A leucine on a helix of FliS, a flagellar protein from Cellvibrionaceae, lay among aromatic and threonine side chains of the nanobody that served as the starting binder.

The target sequence: MGVQQTQAAVSMAKAGDDISPHQVISLLLEGALERIHQAKRSLENSDQENFDLLVLKTIGILNGLRASLNFEQGGEIATNLDALYDYVAAQLQTAPDEDKLVEASALLSQVKSGWDGIAPSAN

The starting nanobody: EVQLVESGGGQVETGGSLRLSCQASGSSVSSFNFAWFRQRPGKEREFVATIVPFSGITTYGSSVKGRFTISRDNAKSTVYLQMNSLKPEDTAVYYCYATFSISDSWGQGTQVTVSS

The two are predicted to dock like this:
Amino acid sequence: MGVQQTQAAVSMAKAGDDISPHQVISLLLEGALERIHQAKRSLENSDQENFDLLVLKTIGILNGLRASLNFEQGGEIATNLDALYDYVAAQLQTAPDEDKLVEASALLSQVKSGWDGIAPSAN
Amino acid sequence: EVQLVESGGGQVETGGSLRLSCQASGSSVSSFNFAWFRQRPGKEREFVATIVPFSGITTYGSSVKGRFTISRDNAKSTVYLQMNSLKPEDTAVYYCYATFSISDSWGQGTQVTVSS
């Protein structure tokens, strides 16, 4: 699951195609996880330009996920997700090392697992 | 879905100052993270500075910290890079970069030349 597939899925959801808002969020979470994986490899390969870009793109996805939250229908769950996305973004902004990338990946994987376990008609 | 246009580049002597501007247009501009990158002659593109939306927290590359300041004016949809105490090694093409959700965009770049 790559960047092009995530971009295509979000575009299809905006056009009212067969992809639900639930699937869009799942793909955004996967896209963030993929960029964190690529950032770790870039760090290992001393590819600083690509590392910096992937970190910025990951923060961008987190901000997009925050903007997608429905606080009126999601209640406390939406508030908790917002705080978690904010925390992960803040950790990535301050010169992230491998430990911060591993933590970000673990937290977002837990969110994605919980999200994917919910029926598509629920927010 | 944001378009970026840089301006303010040029030639300046060592110790001088320049202010770069990045004019953004498109939807949700206030929600974008903005960054400056630069490419020095013969080098790979490198991170210079970034500013996140809302909180306005900034981060700088180690070679420019203390000399450069990134800022944004959401009313004008403009991001600035104030460059002070310029050195010959700051000579580069400077690029504006923006990202939000799955969207990202680069400007065309503006040349900065710092003469001895």
């Amino acid at each position: 699951m790559g960047v092009q597939q995530t971009q295509a899925a979000v575009s299809m959801a905006k056009a009212g195609d067969d992809i639900s808002p639930h699937q869009v969020i799942s793909l955004l979470l996967e896209g963030a996880l993929e960029r964190i994986h690529q950032a770790k490899r870039s760090l290992e390969n001393s590819d600083q330009e690509n590392f910096d870009l992937l970190v910025l793109k990951t923060i961008g996805i987190l901000n997009g996920l925050r903007a997608s939250l429905n606080f009126e229908q999601g209640g406390e769950i939406a508030t908790n997700l917002d705080a978690l996305y904010d925390y992960v973004a803040a950790q990535l902004q301050t010169a992230p090392d491998e430990d911060k990338l591993v933590e970000a990946s673990a937290l977002l994987s837990q969110v994605k697992s919980g999200w994917d376990g919910i029926a598509p008609s629920a927010n | 879905e944001v378009q970026l246009v840089e301006s303010g580049g040029g030639q300046v002597e060592t110790g001088g100052s320049l202010r770069l501007s990045c004019q953004a247009s498109g939807s949700s501009v206030s929600s974008f993270n903005f960054a400056w990158f630069r490419q020095r002659p013969g080098k790979e593109r490198e991170f210079v500075a970034t500013i996140v939306p809302f909180s306005g927290i900034t981060t700088y590359g180690s070679s420019v910290k203390g000399r450069f300041t990134i800022s944004r004016d959401n009313a004008k949809s403009t991001v600035y890079l104030q460059m002070n105490s310029l050195k010959p090694e700051d000579t580069a093409v400077y690029y504006c970069y923006a990202t939000f959700s799955i969207s990202d965009s680069w400007g065309q770049g503006t040349q900065v030349t710092v003469s001895s």

All structures and outcomes here were computed by a structure prediction model, and real binding may differ. Residues are numbered sequentially along each chain, not by an antibody scheme.

That leucine, the target's Leu56, touched the binder's Phe37, Thr50, Tyr97 and Thr99. Nearby, the nanobody's framework covered the target's Glu49, Asp52 and Leu53, while CDR3 ran past the target's Gly60 and Gly64 toward its Gln7 and Val10. Each mutant was made from the best design so far, the incumbent, and compared with it.

## Mutant 1: positions 50 and 97

Thr50Ser + Tyr97Arg, in CDR2 and CDR3, was predicted to bind far worse than the starting design. Both original residues had rested against the target's Leu56, and the tyrosine also against its Leu53. The mutant could not be placed on the target with confidence, so its contacts were unknown. Removing a methyl group and putting a charge beside two leucines plausibly spoiled a hydrophobic patch, although neither replacement could be blamed alone.

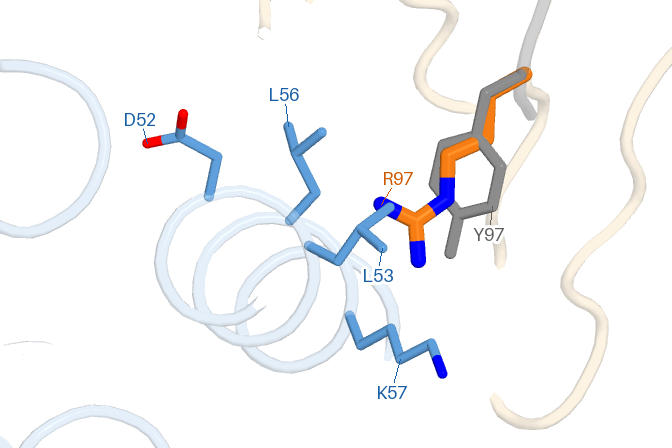
Tyr97Arg laid onto the earlier pose, with the old side chain gray, the new one orange, and the target's Asp52, Leu53, Leu56 and Lys57 blue. The close-ups each come from a single predicted structure, whose polar contacts are dashed; the text follows the consensus of the predictions, so the two can differ.

## Mutant 2: position 102

Ile102Phe, in CDR3, was predicted to be helpful, and this mutant became the incumbent. Isoleucine had reached only the target's Gln7 and Val10. Phenylalanine kept those partners, added the target's Thr6, Leu27, Leu28, Arg35 and Ile61, and made a backbone hydrogen bond to Gln7. The larger ring appeared to fill a mostly hydrophobic recess between helices that isoleucine had left partly empty.

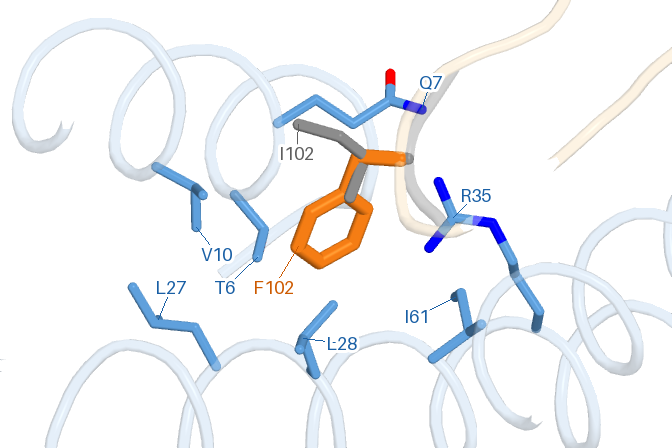
Ile102Phe among the target's Thr6, Gln7, Val10, Leu27, Leu28, Arg35 and Ile61.

## Mutant 3: position 33

With Asn33Ile in CDR1, predicted binding was weaker. In the incumbent, the asparagine had only grazed the target's Leu56, Ile59 and Asn63. Isoleucine settled against Ile59, but the binder's Phe102 lost touch with the target's Thr6 and Val10. A local gain in packing may have come at the price of a poorer fit elsewhere, and asparagine stayed.

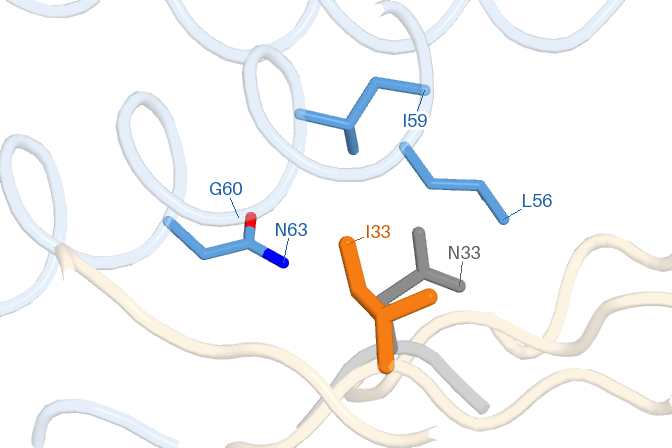
Asn33Ile beside the target's Leu56, Ile59, Gly60 and Asn63.

## Mutant 4: tryptophan at 101

Ser101Trp, in CDR3, was expected to hurt badly. Serine had made a backbone-to-backbone hydrogen bond with the target's Gly60. Tryptophan preserved it and added contacts with the target's Val10, Lys14, Leu28 and Gly64, yet the binder's Phe102 came away from the target's Leu27. The neighboring rings probably competed for space, a reminder that extra contacts need not improve a design.

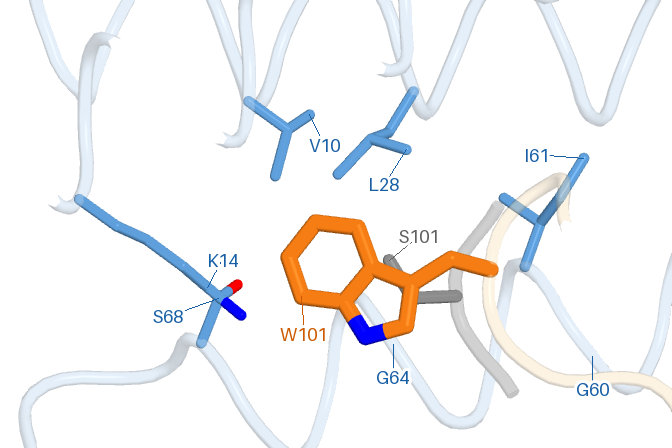
Ser101Trp with the target's Val10, Lys14, Leu28, Gly60 and Gly64.

## Mutant 5: phenylalanine at 101

Ser101Phe was predicted to be harmful, though less so than tryptophan. This ring also kept the backbone bond to the target's Gly60, and it leaned on the target's Leu28 and Gly64. Once more the binder's Phe102 lost the target's Leu27. The penalty grew with ring size, which supported crowding as the explanation.

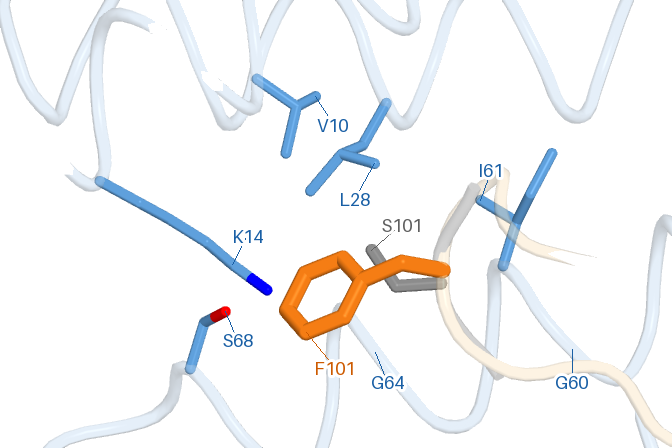
Ser101Phe with the target's Leu28, Gly60, Ile61 and Gly64.

## Mutant 6: positions 53 and 101

Pro53Gly + Ser101Ala, in CDR2 and CDR3, was predicted to bind better, and both replacements joined Phe102 in the incumbent. Neither changed its own contacts: position 53 still skimmed the target's Asn63, and alanine kept the backbone bond to its Gly60.

Elsewhere, the backbone of the binder's Ser31 gained a hydrogen bond to the target's Asn63, and the binder's Asn33 bonded to the backbone of the target's Leu56 and met its Ile59. The binder's Glu44 eased away from the like-charged target Asp47, while its Phe102 lost the target's Thr6 and its Asp104 lost a salt bridge to the target's Lys57. A more flexible CDR2 or a small nonpolar residue at 101 may have let the nanobody settle differently, but their effects could not be separated.

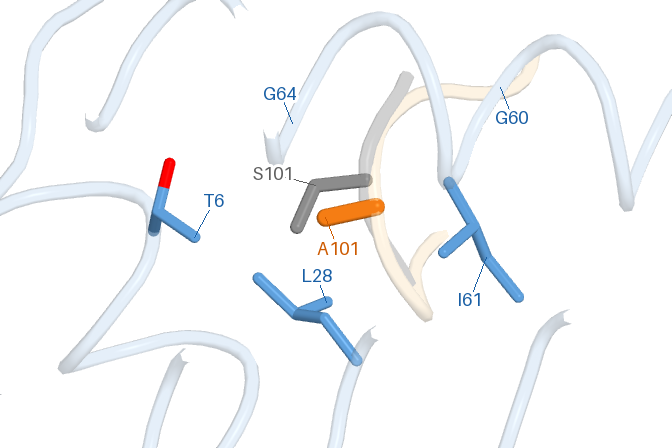
Ser101Ala near the target's Thr6, Leu28, Gly60, Ile61 and Gly64.

## Mutant 7: positions 32 and 97

Phe32Ser + Tyr97Ile, in CDR1 and CDR3, weakened predicted binding. Position 32 hardly reached the target's Asn63 in either form. Tyrosine at 97 had spanned the target's Leu53 and Leu56, whereas isoleucine met only Leu56. Around that leucine, the binder's Ala35 and Thr99 gained interactions while its Asn33 and Thr50 lost them. Reduced cover of Leu53 was a plausible cause, though losing Phe32 might also have unsettled CDR1.

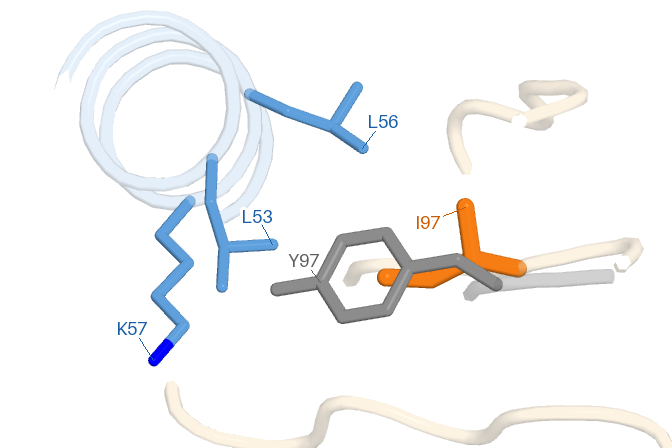
Tyr97Ile beside the target's Leu53, Leu56 and Lys57.

## Mutant 8: position 55

The CDR2 replacement Ser55Tyr was predicted to be very harmful. Serine had sat just within reach of the target's Asp86, and tyrosine found no lasting partner. The binder's Ser31 and Asn33 lost their recently gained contacts with the target's Asn63, Leu56 and Ile59. The salt bridge to the target's Lys57 returned, but so did the like-charge approach to its Asp47. The bulky ring may have shifted the pose without contributing anything itself.

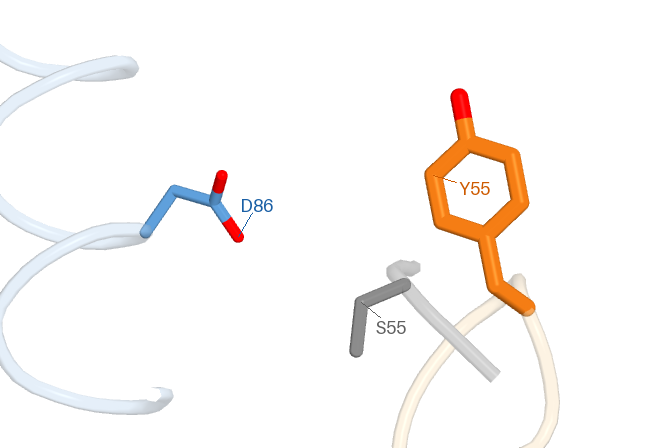
Ser55Tyr and the target's Asp86.

## Mutant 9: position 35

For Ala35Leu, at the end of CDR1, predicted binding was much weaker. Alanine had lightly brushed the target's Leu56, which might suggest a gap worth filling. With leucine, however, no reliable arrangement of the complex emerged. There was probably too little room for a larger side chain between that target leucine and the surrounding binder residues.

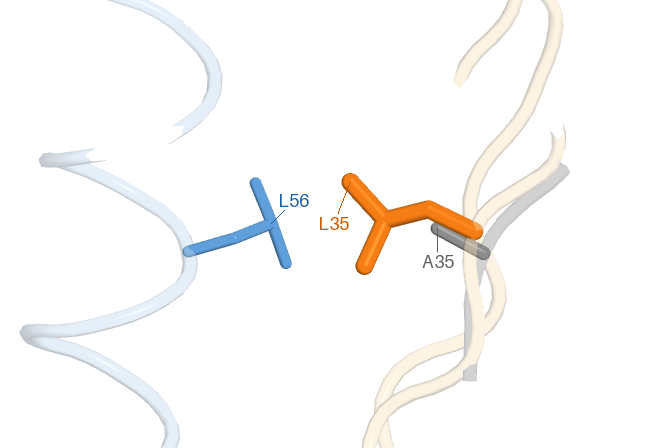
Ala35Leu and the target's Leu56.

## Mutant 10: positions 54 and 104

Phe54Ala + Asp104Gly, in CDR2 and CDR3, was expected to hurt severely. The phenylalanine had lain across the target's Asn63, Arg66 and Ala67, while the aspartate had only marginal contact with its Lys57. The mutant's position on the target was too uncertain to interpret. Lost packing at 54, a loosened CDR3 with glycine at 104, or both could have been responsible.

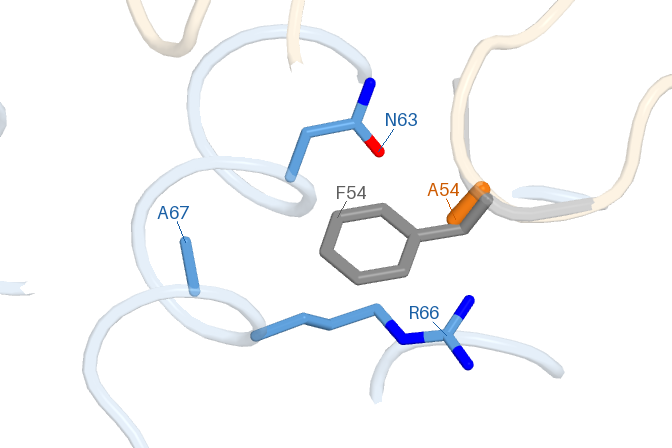
Phe54Ala laid onto the earlier pose, with the target's Asn63, Arg66 and Ala67.

## Mutant 11: positions 99 and 100

The CDR3 pair Thr99Val + Phe100Ile was predicted to bind worse. Valine at 99 touched the target's Lys57 and Gly60 in place of its Leu56. Isoleucine at 100 kept the target's Asn63 and Gly64 but fell short of Ala67. Either the threonine's hydroxyl or the ring's reach along the helix may have mattered.

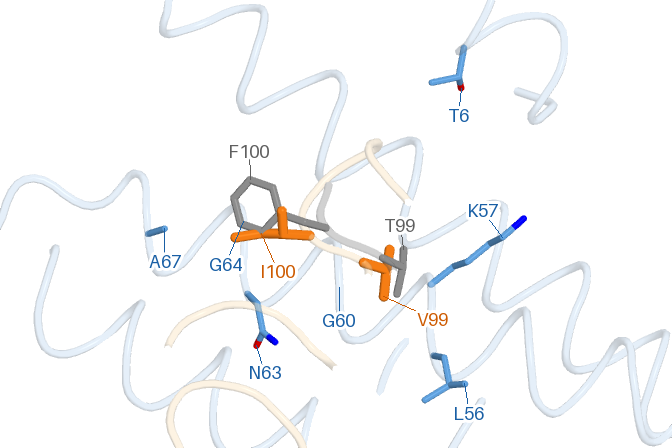
Thr99Val and Phe100Ile with the target's Leu56, Lys57, Gly60, Asn63, Gly64 and Ala67.

## Mutant 12: position 27

Ser27Thr, in CDR1, was predicted to be harmless but brought no advantage, so the incumbent stood. Both side chains made only glancing contact with the target's Gln5. At the rim of the interface, an added methyl group apparently had little to act on.

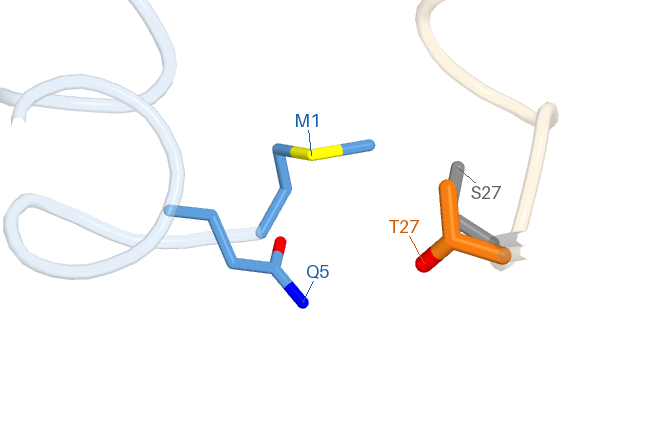
Ser27Thr near the target's Met1 and Gln5.

## Mutant 13: position 31

Ser31Trp, also in CDR1, left predicted binding about the same and was not kept. The backbone hydrogen bond to the target's Asn63 survived, and the ring added contacts with the target's Met1, Gly2, Gln5 and Ala67. Most of these lay at the start of the target chain, which may be too mobile to reward packing.

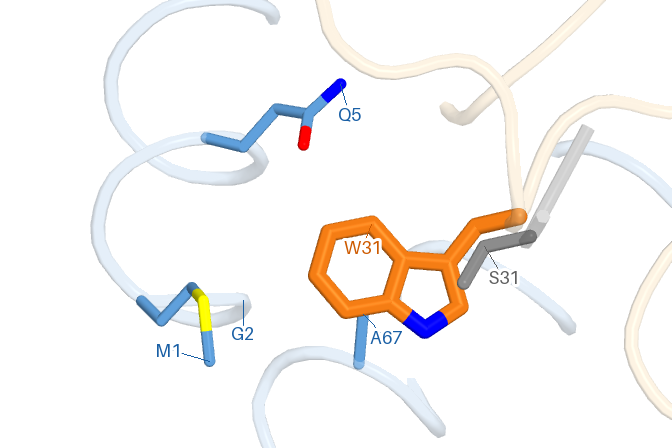
Ser31Trp with the target's Met1, Gly2, Gln5 and Ala67.

## Mutant 14: positions 31 and 52

With Ser31Asn + Val52Asn, in CDR1 and CDR2, predicted binding was stronger, and both were carried forward. Position 31 kept its backbone bond to the target's Asn63. Valine at 52 had rested on the target's Ile59 and Gln93, whereas asparagine hydrogen-bonded to Gln93. The binder's Asp104 regained its salt bridge with the target's Lys57, although its Asn33 and Thr99 gave up contacts around the target's Leu56 and Ile59. Pairing one amide with another was an appealing explanation, but Val52Asn was never tested alone.

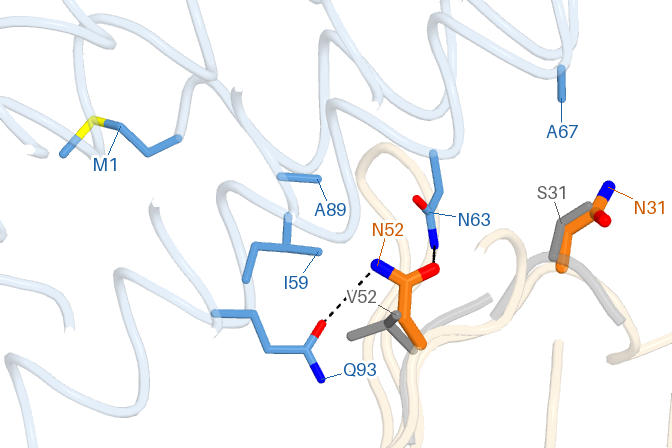
Ser31Asn and Val52Asn with the target's Ile59, Asn63, Ala67 and Gln93.

## Mutant 15: positions 31 and 35

Asn31Gln + Ala35Phe, both in CDR1, was predicted to bind far worse. In the incumbent, position 31 had bonded through its backbone to the target's Asn63, and the alanine had just reached the target's Leu56. The mutant gave no trustworthy pose. Suspicion fell on Ala35Phe, since position 31 had tolerated even tryptophan while leucine alone at 35 had been very damaging, but the pair could not prove it.

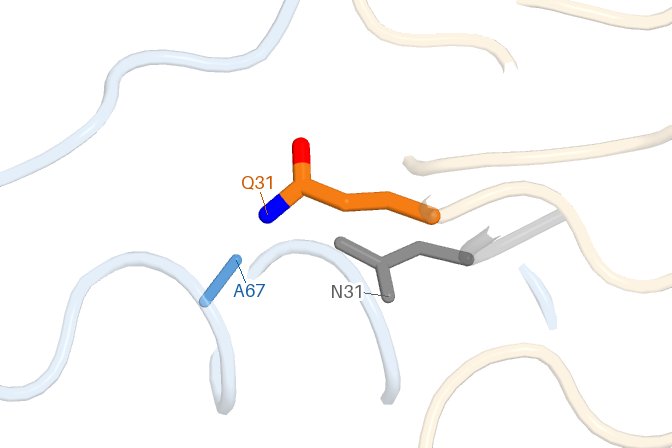
Asn31Gln and the target's Ala67.

## Mutant 16: position 54

Phe54Val, in CDR2, was predicted to be neutral, leaving the incumbent in place. Valine held on to the target's Asn63 and Arg66 but not its Ala67, and the binder's Ala35 drew closer to the target's Leu56. An aromatic ring therefore seemed dispensable here, at least when a smaller hydrophobic side chain took its place.

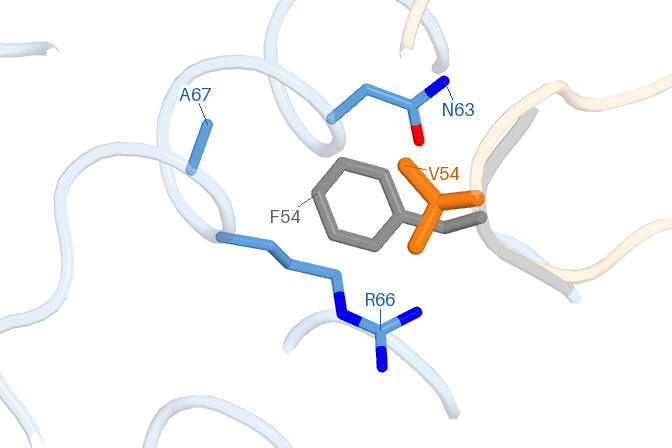
Phe54Val beside the target's Asn63, Arg66 and Ala67.

## What the predictions favored

The best design was mutant 14, which carried Ser31Asn + Val52Asn + Pro53Gly + Ser101Ala + Ile102Phe. It was predicted to bind far better than the start, with a confidently modelled interface.

Its sequence: EVQLVESGGGQVETGGSLRLSCQASGSSVSNFNFAWFRQRPGKEREFVATINGFSGITTYGSSVKGRFTISRDNAKSTVYLQMNSLKPEDTAVYYCYATFAFSDSWGQGTQVTVSS

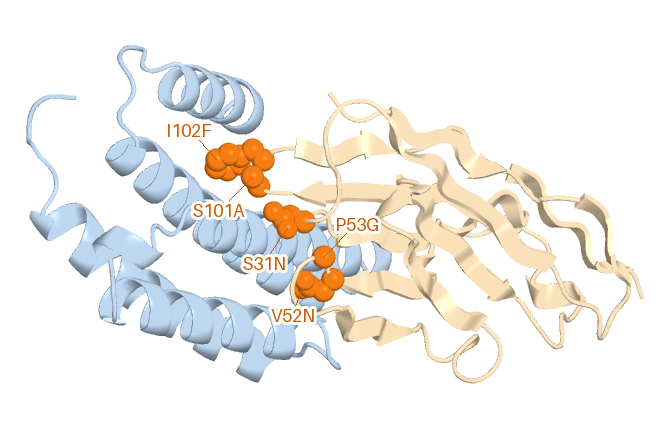
The whole final complex, with the target pale blue, the binder pale orange and the side chains that differ from the start as orange spheres.

The clearest preference was for phenylalanine at binder position 102, among the target's Val10, Leu27, Leu28 and Ile61. Beside it, the predictions favored a small residue at 101, bonded through its backbone to the target's Gly60. They also favored keeping the binder's Thr50, Tyr97, Thr99 and Phe100 along the helix bearing the target's Leu53 and Leu56, though that evidence came from paired replacements. The framework's Phe37, Arg45, Phe47 and Trp106 completed this face and were never varied.

In CDR2, the favored combination was an asparagine at 52 facing the target's Gln93, glycine at 53, and either phenylalanine or valine at 54, with the first two supported only as parts of pairs. Binder positions 27 and 31 appeared tolerant.

The predictions argued against bulk at binder positions 35, 55 and 101, against isoleucine at 33, and, less certainly, against a charge at 97. A larger side chain was favored only where the target appeared to have room for it without displacing contacts already made.